Interviewer: The surface this antibody Fv covers belongs to a ferredoxin-like protein from Alphaproteobacteria, and consists largely of loops, bordered by helices and strands.

The target sequence is MTGLYQIRVVGGGEFTCGGDERVLLAMERCGAGDIGVGCRGGGCGICRVKVVEGDYRTGKMSAAKVSDSDLQAGYALACRLFPAGNLVIAVE

The starting Fv is VH: EVQLVQSGAEVKKPGESLRISCKGSGYTSTSYDIEWVRQMPGKGLEWMGDIDMDSGGTTYSPSFQGHVTISADKSISTAYLQWSSLKASDTAMYYCARRPLVELTNVRYWGQGTLVTVSS VL: DIVMTQTPLSLPVTPGEPASISCKSSQSLYYSYLGKNRLTWYLQKPGQSPQLLIYWASNRASGVPDRFSGSGSGTDFTLKISRVEAEDVGVYYCQNDLDLPSTFGQGTKLEIK

The two are predicted to dock like this:
């Protein structure tokens, strides 16, 4: 399965996301609503999640909203988050 | 070949509106950002803001927040920079640049620039 | 915002001699997640758009001659030209590419004496 992955939200639903698709946009496309929606550009921080399990890549995000240490701990903004495998994410 | 082609030079009066464009070609993905950069006559480069070409999400430099609008039509790979009411101080060269979304590289491609002249 | 400070602002050089440009940031540009300093150098030749020279502080972009080199880490960065040629004239900019919003240095105008 090239580029199509399962995203599961801890304590929430699940949806599919392409490898080149932002997790936030995939959530919206699938009609899910577990992640808060803000600017969609990586600046506001509203779509912040923690990746609990799985491989991923990120686009550019505000360091004020997701610091270098936050990234190392698995935090990301879902609007700039791309799966590289099935993901388990937490919205807190 | 990646190319960014910007709309032509503009001569405007204060108070008029304007929208300039930046059209990309040589790639098919919308997984990139377009940045706008201002260069006032004889001055350096100023980062104005960017747009995620897929999501439409924008980020602005504080100096430009509320003064310009960045938008896009991803179906034609085009980003826009827009003023509702131009000032003489908006006279400048405006560049767009393509920033790849993937963190593994940071290679940018630049448009040719659009000269905007605002004079009374 | 991260403030980028370039020195010198004007750099007259004799062809064939080395040149060095400093760029200092108000905050570290080191991005330990990728192990990279997110500092970019551009050259804007007279009448042209900016062109990429160096990314991640030390990586030459495709087609950039090896007489250009970037170094430094954290808050202190240097662009060096080992032997200046006439085609190297223009304004050199460093850019903070760590954060949103992004910021540029003031520019260093390199001129032939």
């Amino acid at each position: 399965m090239t580029g199509l992955y399962q995203i599961r939200v801890v304590g929430g639903g699940e949806f599919t996301c392409g490898g080149d698709e932002r997790v936030l946009l995939a959530m919206e496309r699938c009609g899910a609503g577990d992640i808060g929606v803000g600017c969609r550009g990586g600046g506001c921080g509203i779509c912040r999640v923690k990746v609990v399990e799985g491989d991923y890549r990120t686009g550019k995000m505000s360091a004020a909203k997701v610091s270098d240490s936050d990234l190392q701990a698995g935090y990301a903004l879902a609007c700039r988050l791309f799966p590289a495998g099935n993901l388990v994410i937490a919205v807190e | 070949e990646v190319q960014l082609v910007q709309s032509g030079a503009e001569v405007k009066k204060p108070g008029e509106s304007l929208r300039i464009s930046c059209k990309g070609s040589g790639y098919t993905s919308t997984s990139y950002d377009i940045e706008w950069v201002r260069q006032m006559p004889g001055k350096g480069l100023e980062w104005m803001g960017d747009i995620d070409m897929d999501s439409g999400g924008t980020t602005y430099s504080p100096s430009f927040q509320g003064h310009v609008t960045i938008s896009a039509d991803k179906s034609i790979s085009t980003a826009y920079l827009q003023w509702s009411s131009l000032k003489a101080s908006d006279t400048a060269m405006y560049y767009c640049a393509r920033r790849p979304l993937v963190e593994l590289t940071n290679v940018r491609y630049w448009g040719q620039g659009t000269l905007v002249t605002v004079s009374s | 915002d991260i403030v980028m400070t370039q020195t010198p602002l004007s750099l007259p050089v004799t062809p064939g001699e080395p040149a060095s440009i400093s760029c200092k940031s108000s905050q570290s540009l080191y991005y330990s997640y990728l192990g990279k300093n997110r500092l970019t150098w551009y050259l804007q030749k007279p009448g042209q758009s900016p062109q990429l020279l160096i990314y991640w502080a030390s990586n030459r972009a495709s087609g950039v001659p090896d007489r250009f080199s970037g170094s430094g880490s954290g808050t202190d960065f240097t662009l060096k030209i080992s032997r200046v040629e006439a085609e190297d004239v223009g304004v050199y900019y460093c850019q903070n590419d760590l954060d949103l919003p992004s910021t540029f240095g003031q520019g260093t105008k390199l001129e032939i004496k």

How does it sit there?

Designer: Heavy-chain aspartates pair with the target's Arg22 and Arg80, while the light chain meets Lys60, Asp68 and Leu71. H: and L: mark the binder's heavy and light chains, target residues have no prefix, and each chain is numbered sequentially. All structures and binding effects here are computed, not measured.

Interviewer: Suppose we introduce H:D50Q and L:Y31L. What happens to binding?

Designer: Predicted binding increases, making this our baseline, the best design so far. In CDR-H2, H:Asp50 has no steady contact, whereas glutamine grazes Gly41 and Arg80. In CDR-L1, leucine keeps the tyrosine's packing on Leu71 and adds Asp68. Elsewhere, L:Ser102 gains a hydrogen bond to Lys60 and L:Leu100 leaves Met61. Either mutation could be responsible.

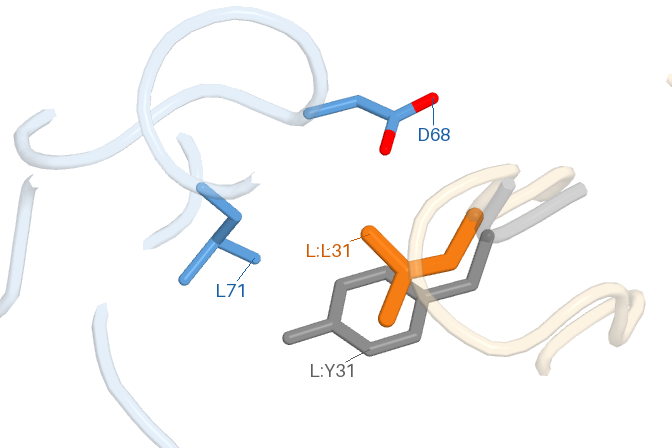
L:Y31L beside Asp68 and Leu71, with the old side chain gray, the new one orange and target residues blue. These views use one predicted model apiece and draw its polar contacts as dashes; the text goes by what most predictions agree on, which may be fewer bonds.

Interviewer: Do L:L34E and L:D99G make a better or a worse binder?

Designer: A better one in the predictions, so both join the baseline. Glutamate hydrogen-bonds to Thr58's backbone, where leucine had no steady contact. Glycine gives up the aspartate's bonds to Lys60 and Ala63, but neighboring L:Leu100 now packs on Met61 and bonds with it backbone to backbone. Glycine's flexibility may let CDR-L3 settle, though the two effects can't be separated.

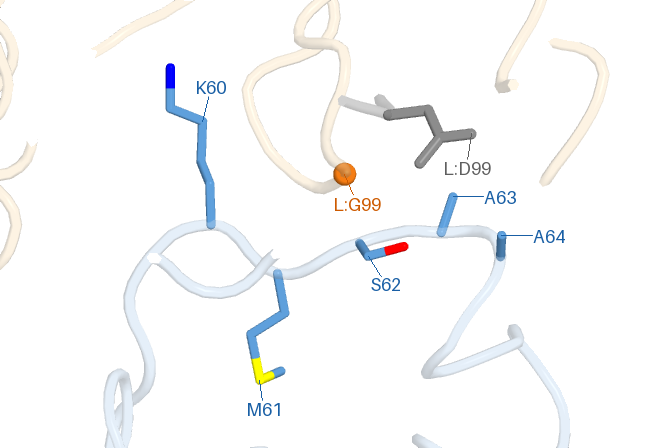
L:D99G with the target stretch from Lys60 to Ala64.

Interviewer: Is binding impaired by L:Y33D with L:D97N?

Designer: Yes, it is predicted to weaken, so the baseline stays. L:Tyr33 now lies against Tyr56, Arg57 and Thr58 and hydrogen-bonds to Thr58, while aspartate manages only a bond to Tyr56. Position L:97 just brushes Lys60 either way, so losing the broad ring seems the likelier cause.

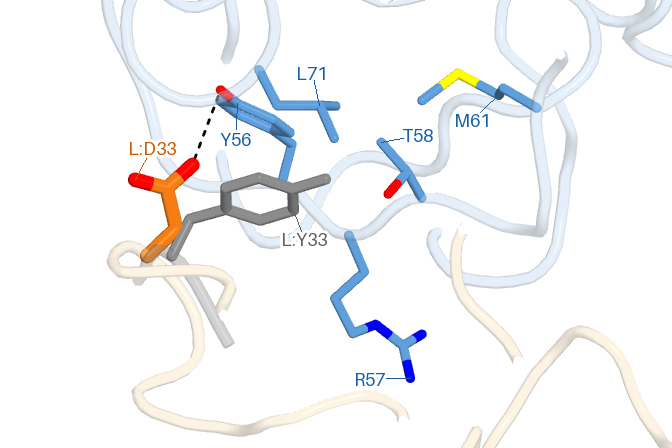
L:Y33D with Tyr56, Arg57, Thr58, Met61 and Leu71.

Interviewer: Which binds more tightly, the H:S55M variant or the baseline?

Designer: Neither. They look equivalent in the models, and serine stays. It touches Arg40 and hydrogen-bonds to its backbone. Methionine trades that bond for packing across Arg22, Leu24, Leu25, Arg40 and Cys79, and the exchange may simply balance.

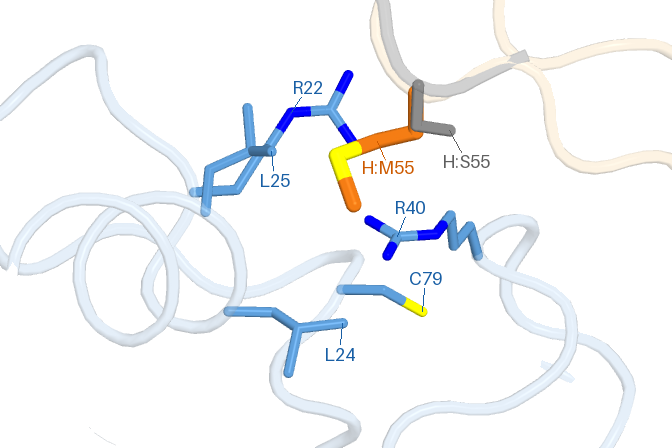
H:S55M among Arg22, Leu24, Leu25, Arg40 and Cys79.

Interviewer: Should a variant with H:L104N and L:L100E bind worse?

Designer: Yes, far worse by prediction, so it is dropped. H:Leu104 loses only a glancing contact with Arg57. L:Leu100, however, packs against Gly42, Lys60 and Met61 and makes backbone bonds to Met61 and Ala63. Glutamate keeps just the Lys60 packing and adds a salt bridge to Arg80, which probably can't replace a well-seated hydrophobic side chain.

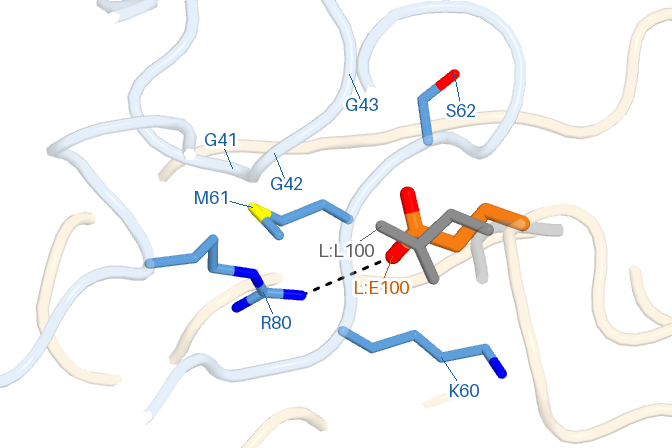
L:L100E with Gly41 to Gly43, Lys60 to Ser62, and Arg80.

Interviewer: What happens if we introduce H:R99S, L:E34L and L:R38Y?

Designer: Computed binding stays about level, and the baseline is unchanged. Serine removes a positive charge near Lys60, while the light-chain mutations remove two hydrogen bonds to Thr58's backbone. No replacement makes steady contact. Relieved repulsion may offset the lost bonds, or none of these may matter much.

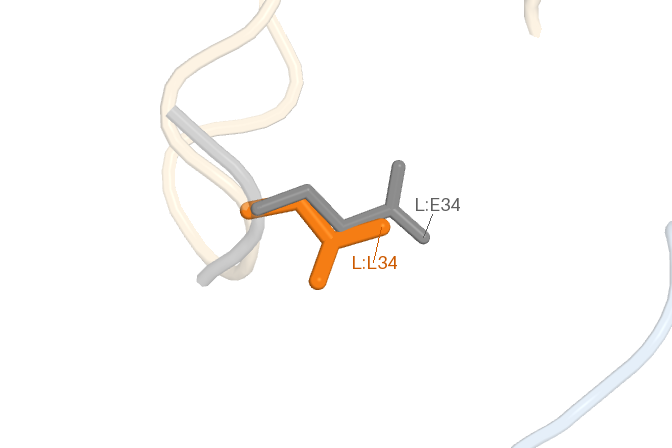
L:E34L, with the old binder laid onto the new pose and no target residue close enough to draw.

Interviewer: Do L:L31F and L:S102V give a better or a worse binder?

Designer: A worse one in the models, so neither is kept. Phenylalanine packs on Asp68 and Leu71, where leucine now only skims Thr58 and Leu71. But valine loses serine's packing and hydrogen bond with Lys60, and L:Arg38 comes near that like-charged lysine. Removing the hydroxyl plausibly costs more than the ring adds.

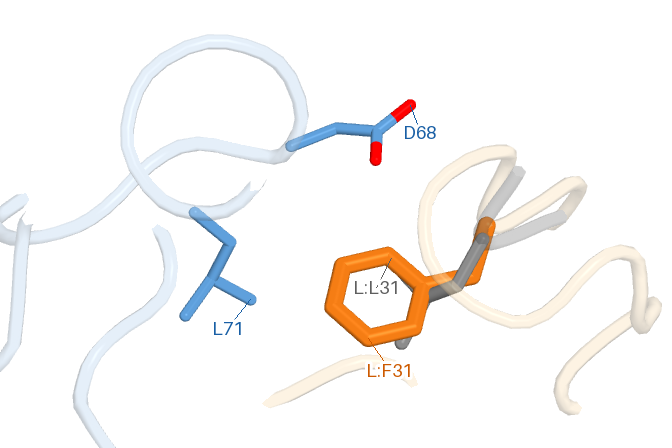
L:L31F beside Asp68 and Leu71, with the old binder laid onto the new pose.

Interviewer: Do H:L101R and L:L98F impair binding?

Designer: Yes, severely in the prediction, and both are discarded. In CDR-H3, H:Leu101 lightly touches Arg22, Arg80 and Phe82. Arginine packs on Arg22 and Phe82 but brings its positive charge next to Arg22's. Position L:98 contacts Leu71 with either side chain, so repulsion is my main suspect.

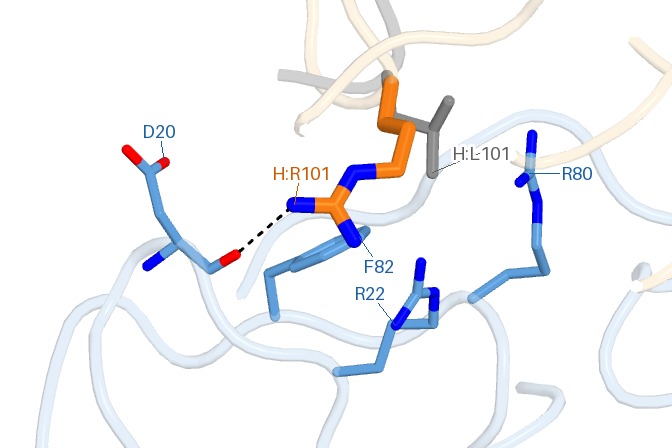
H:L101R with Asp20, Arg22, Arg80 and Phe82.

Interviewer: Compare H:E103Q with the baseline. Which holds the target more tightly?

Designer: The baseline is predicted to, so it stays. Neither side chain contacts the target steadily, leaving no direct explanation. H:Arg99 does end up against Lys60 and near Arg80, and the lost negative charge may have been useful near this basic patch.

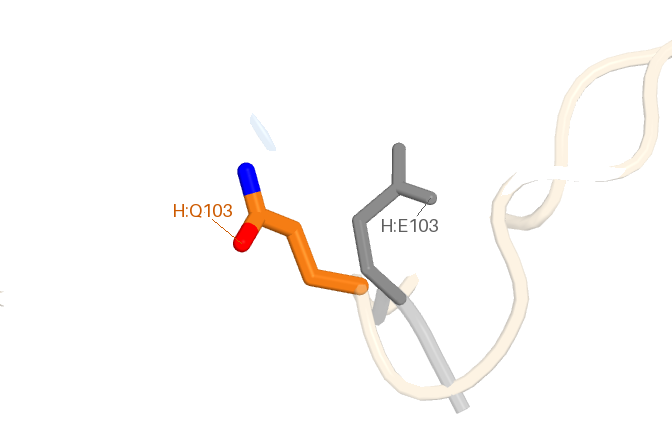
H:E103Q, with the old binder laid onto the new pose and no target residue near enough to draw.

Interviewer: Should H:D33Q, H:L101N and L:L31I together bind worse?

Designer: Yes, the expected loss is large, and we keep the baseline. In CDR-H1, H:Asp33 forms a salt bridge with Arg80, which neutral glutamine hardly reaches. Asparagine replaces leucine's light contacts with a hydrogen bond to Arg80, and isoleucine packs on Leu71. The missing charge pair is a likely cause, though it isn't isolated.

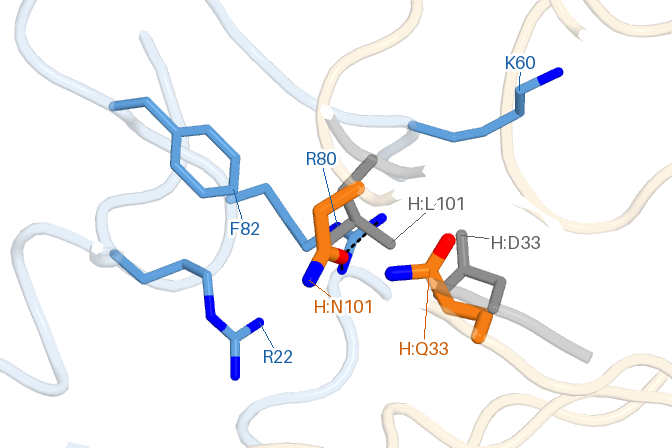
H:L101N and H:D33Q with Arg22, Lys60, Arg80 and Phe82.

Interviewer: Suppose we introduce H:D33N, H:L101I and L:E34W. What happens?

Designer: Predicted binding falls sharply, so these go too. The variant has no reliable pose, so I can't describe new contacts. It removes the charge that pairs with Arg80, reshapes the leucine near Phe82, and puts a bulky ring where glutamate bonded to Thr58. That again casts suspicion on losing H:Asp33, but H:Leu101 also changes both times.

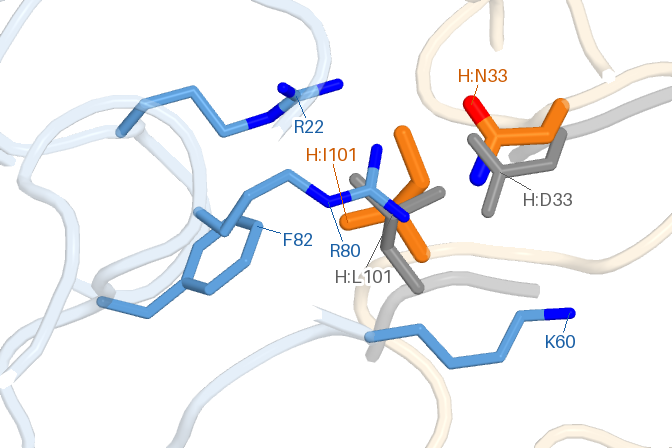
H:L101I and H:D33N with Arg22, Lys60, Arg80 and Phe82, the variant laid onto the earlier design's pose.

Interviewer: Does L:G35R make the binder better or worse?

Designer: Better, as modelled, and it enters the baseline. Neither glycine nor arginine has a steady target contact, so the contacts don't explain it. Replacing glycine might stiffen CDR-L1, but that is conjecture.

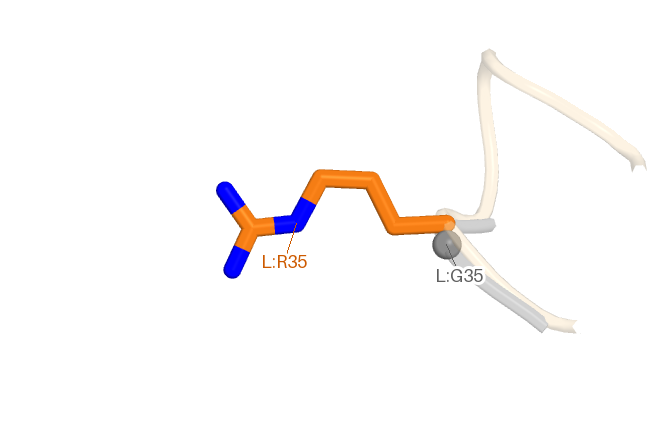
L:G35R, with no target residue close enough to draw.

Interviewer: Is binding impaired by L:S32Y?

Designer: No, predicted binding is preserved, but without a gain we keep serine. It has no steady contact in this baseline, whereas tyrosine packs on Gln72 and hydrogen-bonds to the backbones of Leu71 and Gln72. Such bonds at the rim may merely replace bonds to water.

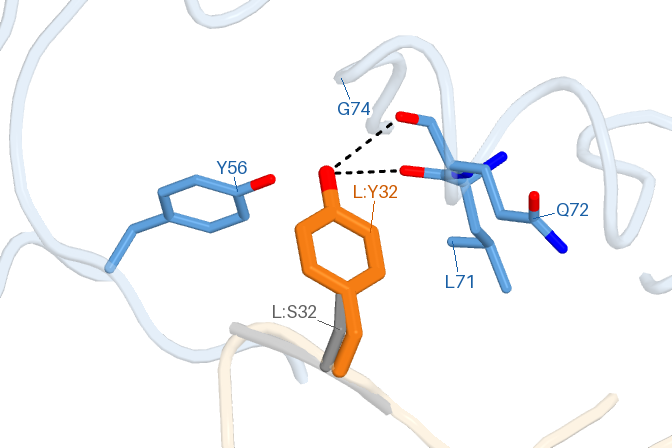
L:S32Y with Tyr56, Leu71, Gln72 and Gly74.

Interviewer: Which binds more tightly, the baseline or a variant with H:G57K, H:V102T and L:Y33V?

Designer: The baseline, by a wide computed margin, so it stands. Lysine presses on Cys39, Gly41 and Gly43, in a loop that glycine only grazed. Threonine retains valine's contacts with Asp20 and Phe82. At L:33, valine keeps Tyr56 but loses Arg57 and Thr58. Hydrogen bonds from H:Ser31 to Asp20 and H:Gln50 to Lys60 also vanish. Crowding by lysine and the missing ring could both contribute.

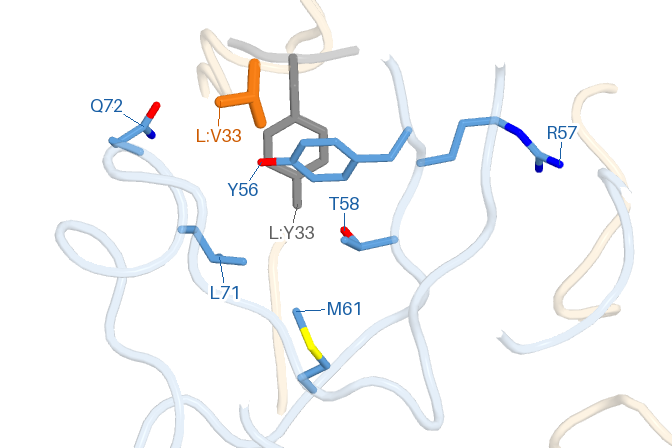
L:Y33V with Tyr56, Arg57, Thr58, Met61, Leu71 and Gln72.

Interviewer: Should H:S31T, H:S55M and H:R99D together bind worse?

Designer: No, they are predicted to bind better, and all are kept. Threonine swaps serine's bond to Asp20's backbone for packing on Phe82. Methionine gives up the Arg40 backbone bond and covers Arg22, Leu24, Arg40 and Cys79, while H:Asp54 loses its salt bridge with Arg22. Aspartate at H:99 turns a like-charge encounter with Lys60 into a salt bridge, and H:Leu101 gains a backbone bond to Arg57. Since methionine alone was neutral earlier, the charge reversal is an appealing explanation, though unproven.

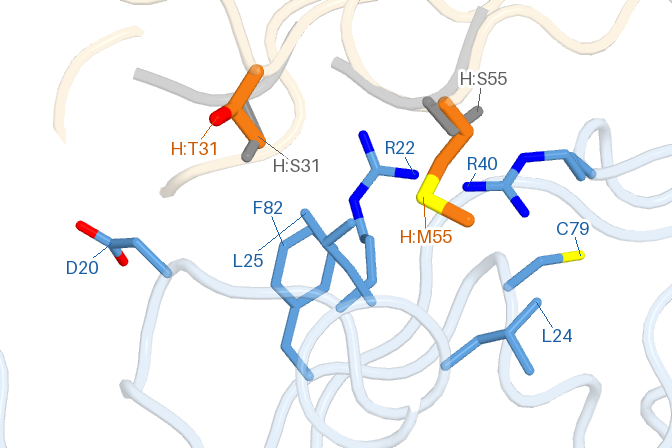
H:S55M and H:S31T with Asp20, Arg22, Leu24, Leu25, Arg40, Cys79 and Phe82.

Interviewer: Which design comes out best overall?

Designer: That last variant, predicted to bind far better than the start, with a confidently modelled interface. It carries H:S31T, H:D50Q, H:S55M, H:R99D, L:Y31L, L:L34E, L:G35R and L:D99G.

Its sequence is VH: EVQLVQSGAEVKKPGESLRISCKGSGYTSTTYDIEWVRQMPGKGLEWMGQIDMDMGGTTYSPSFQGHVTISADKSISTAYLQWSSLKASDTAMYYCARDPLVELTNVRYWGQGTLVTVSS VL: DIVMTQTPLSLPVTPGEPASISCKSSQSLYLSYERKNRLTWYLQKPGQSPQLLIYWASNRASGVPDRFSGSGSGTDFTLKISRVEAEDVGVYYCQNDLGLPSTFGQGTKLEIK

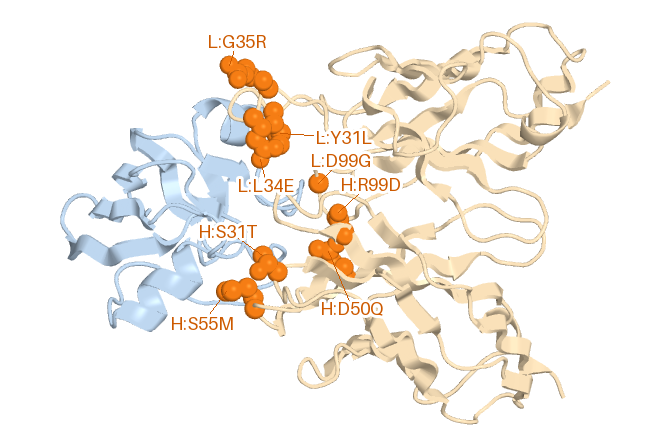
The final complex, with the target pale blue, the binder pale orange and side chains that differ from the start as orange spheres.

Interviewer: So what does this target want from a binder?

Designer: The predictions favor acidic and polar partners for its basic residues: H:Asp33 for Arg80, H:Asp52 for Arg22 and Arg80, and H:Glu35, H:Asp99, H:Gln50 and L:Ser102 around Lys60. They also favor hydrophobic L:Leu100 against Met61, aromatic L:Tyr33 along Tyr56 to Thr58, and nonpolar H:Leu101 and H:Val102 by Phe82.

They argue against neutralizing H:Asp33 or H:Glu103, adding positive charge beside Arg22, crowding the glycine-rich loop, shrinking L:Tyr33 or charging L:Leu100. Most of these lessons are inferred from combined mutations. Extra contact alone, as with H:S55M or L:S32Y, brings no predicted gain.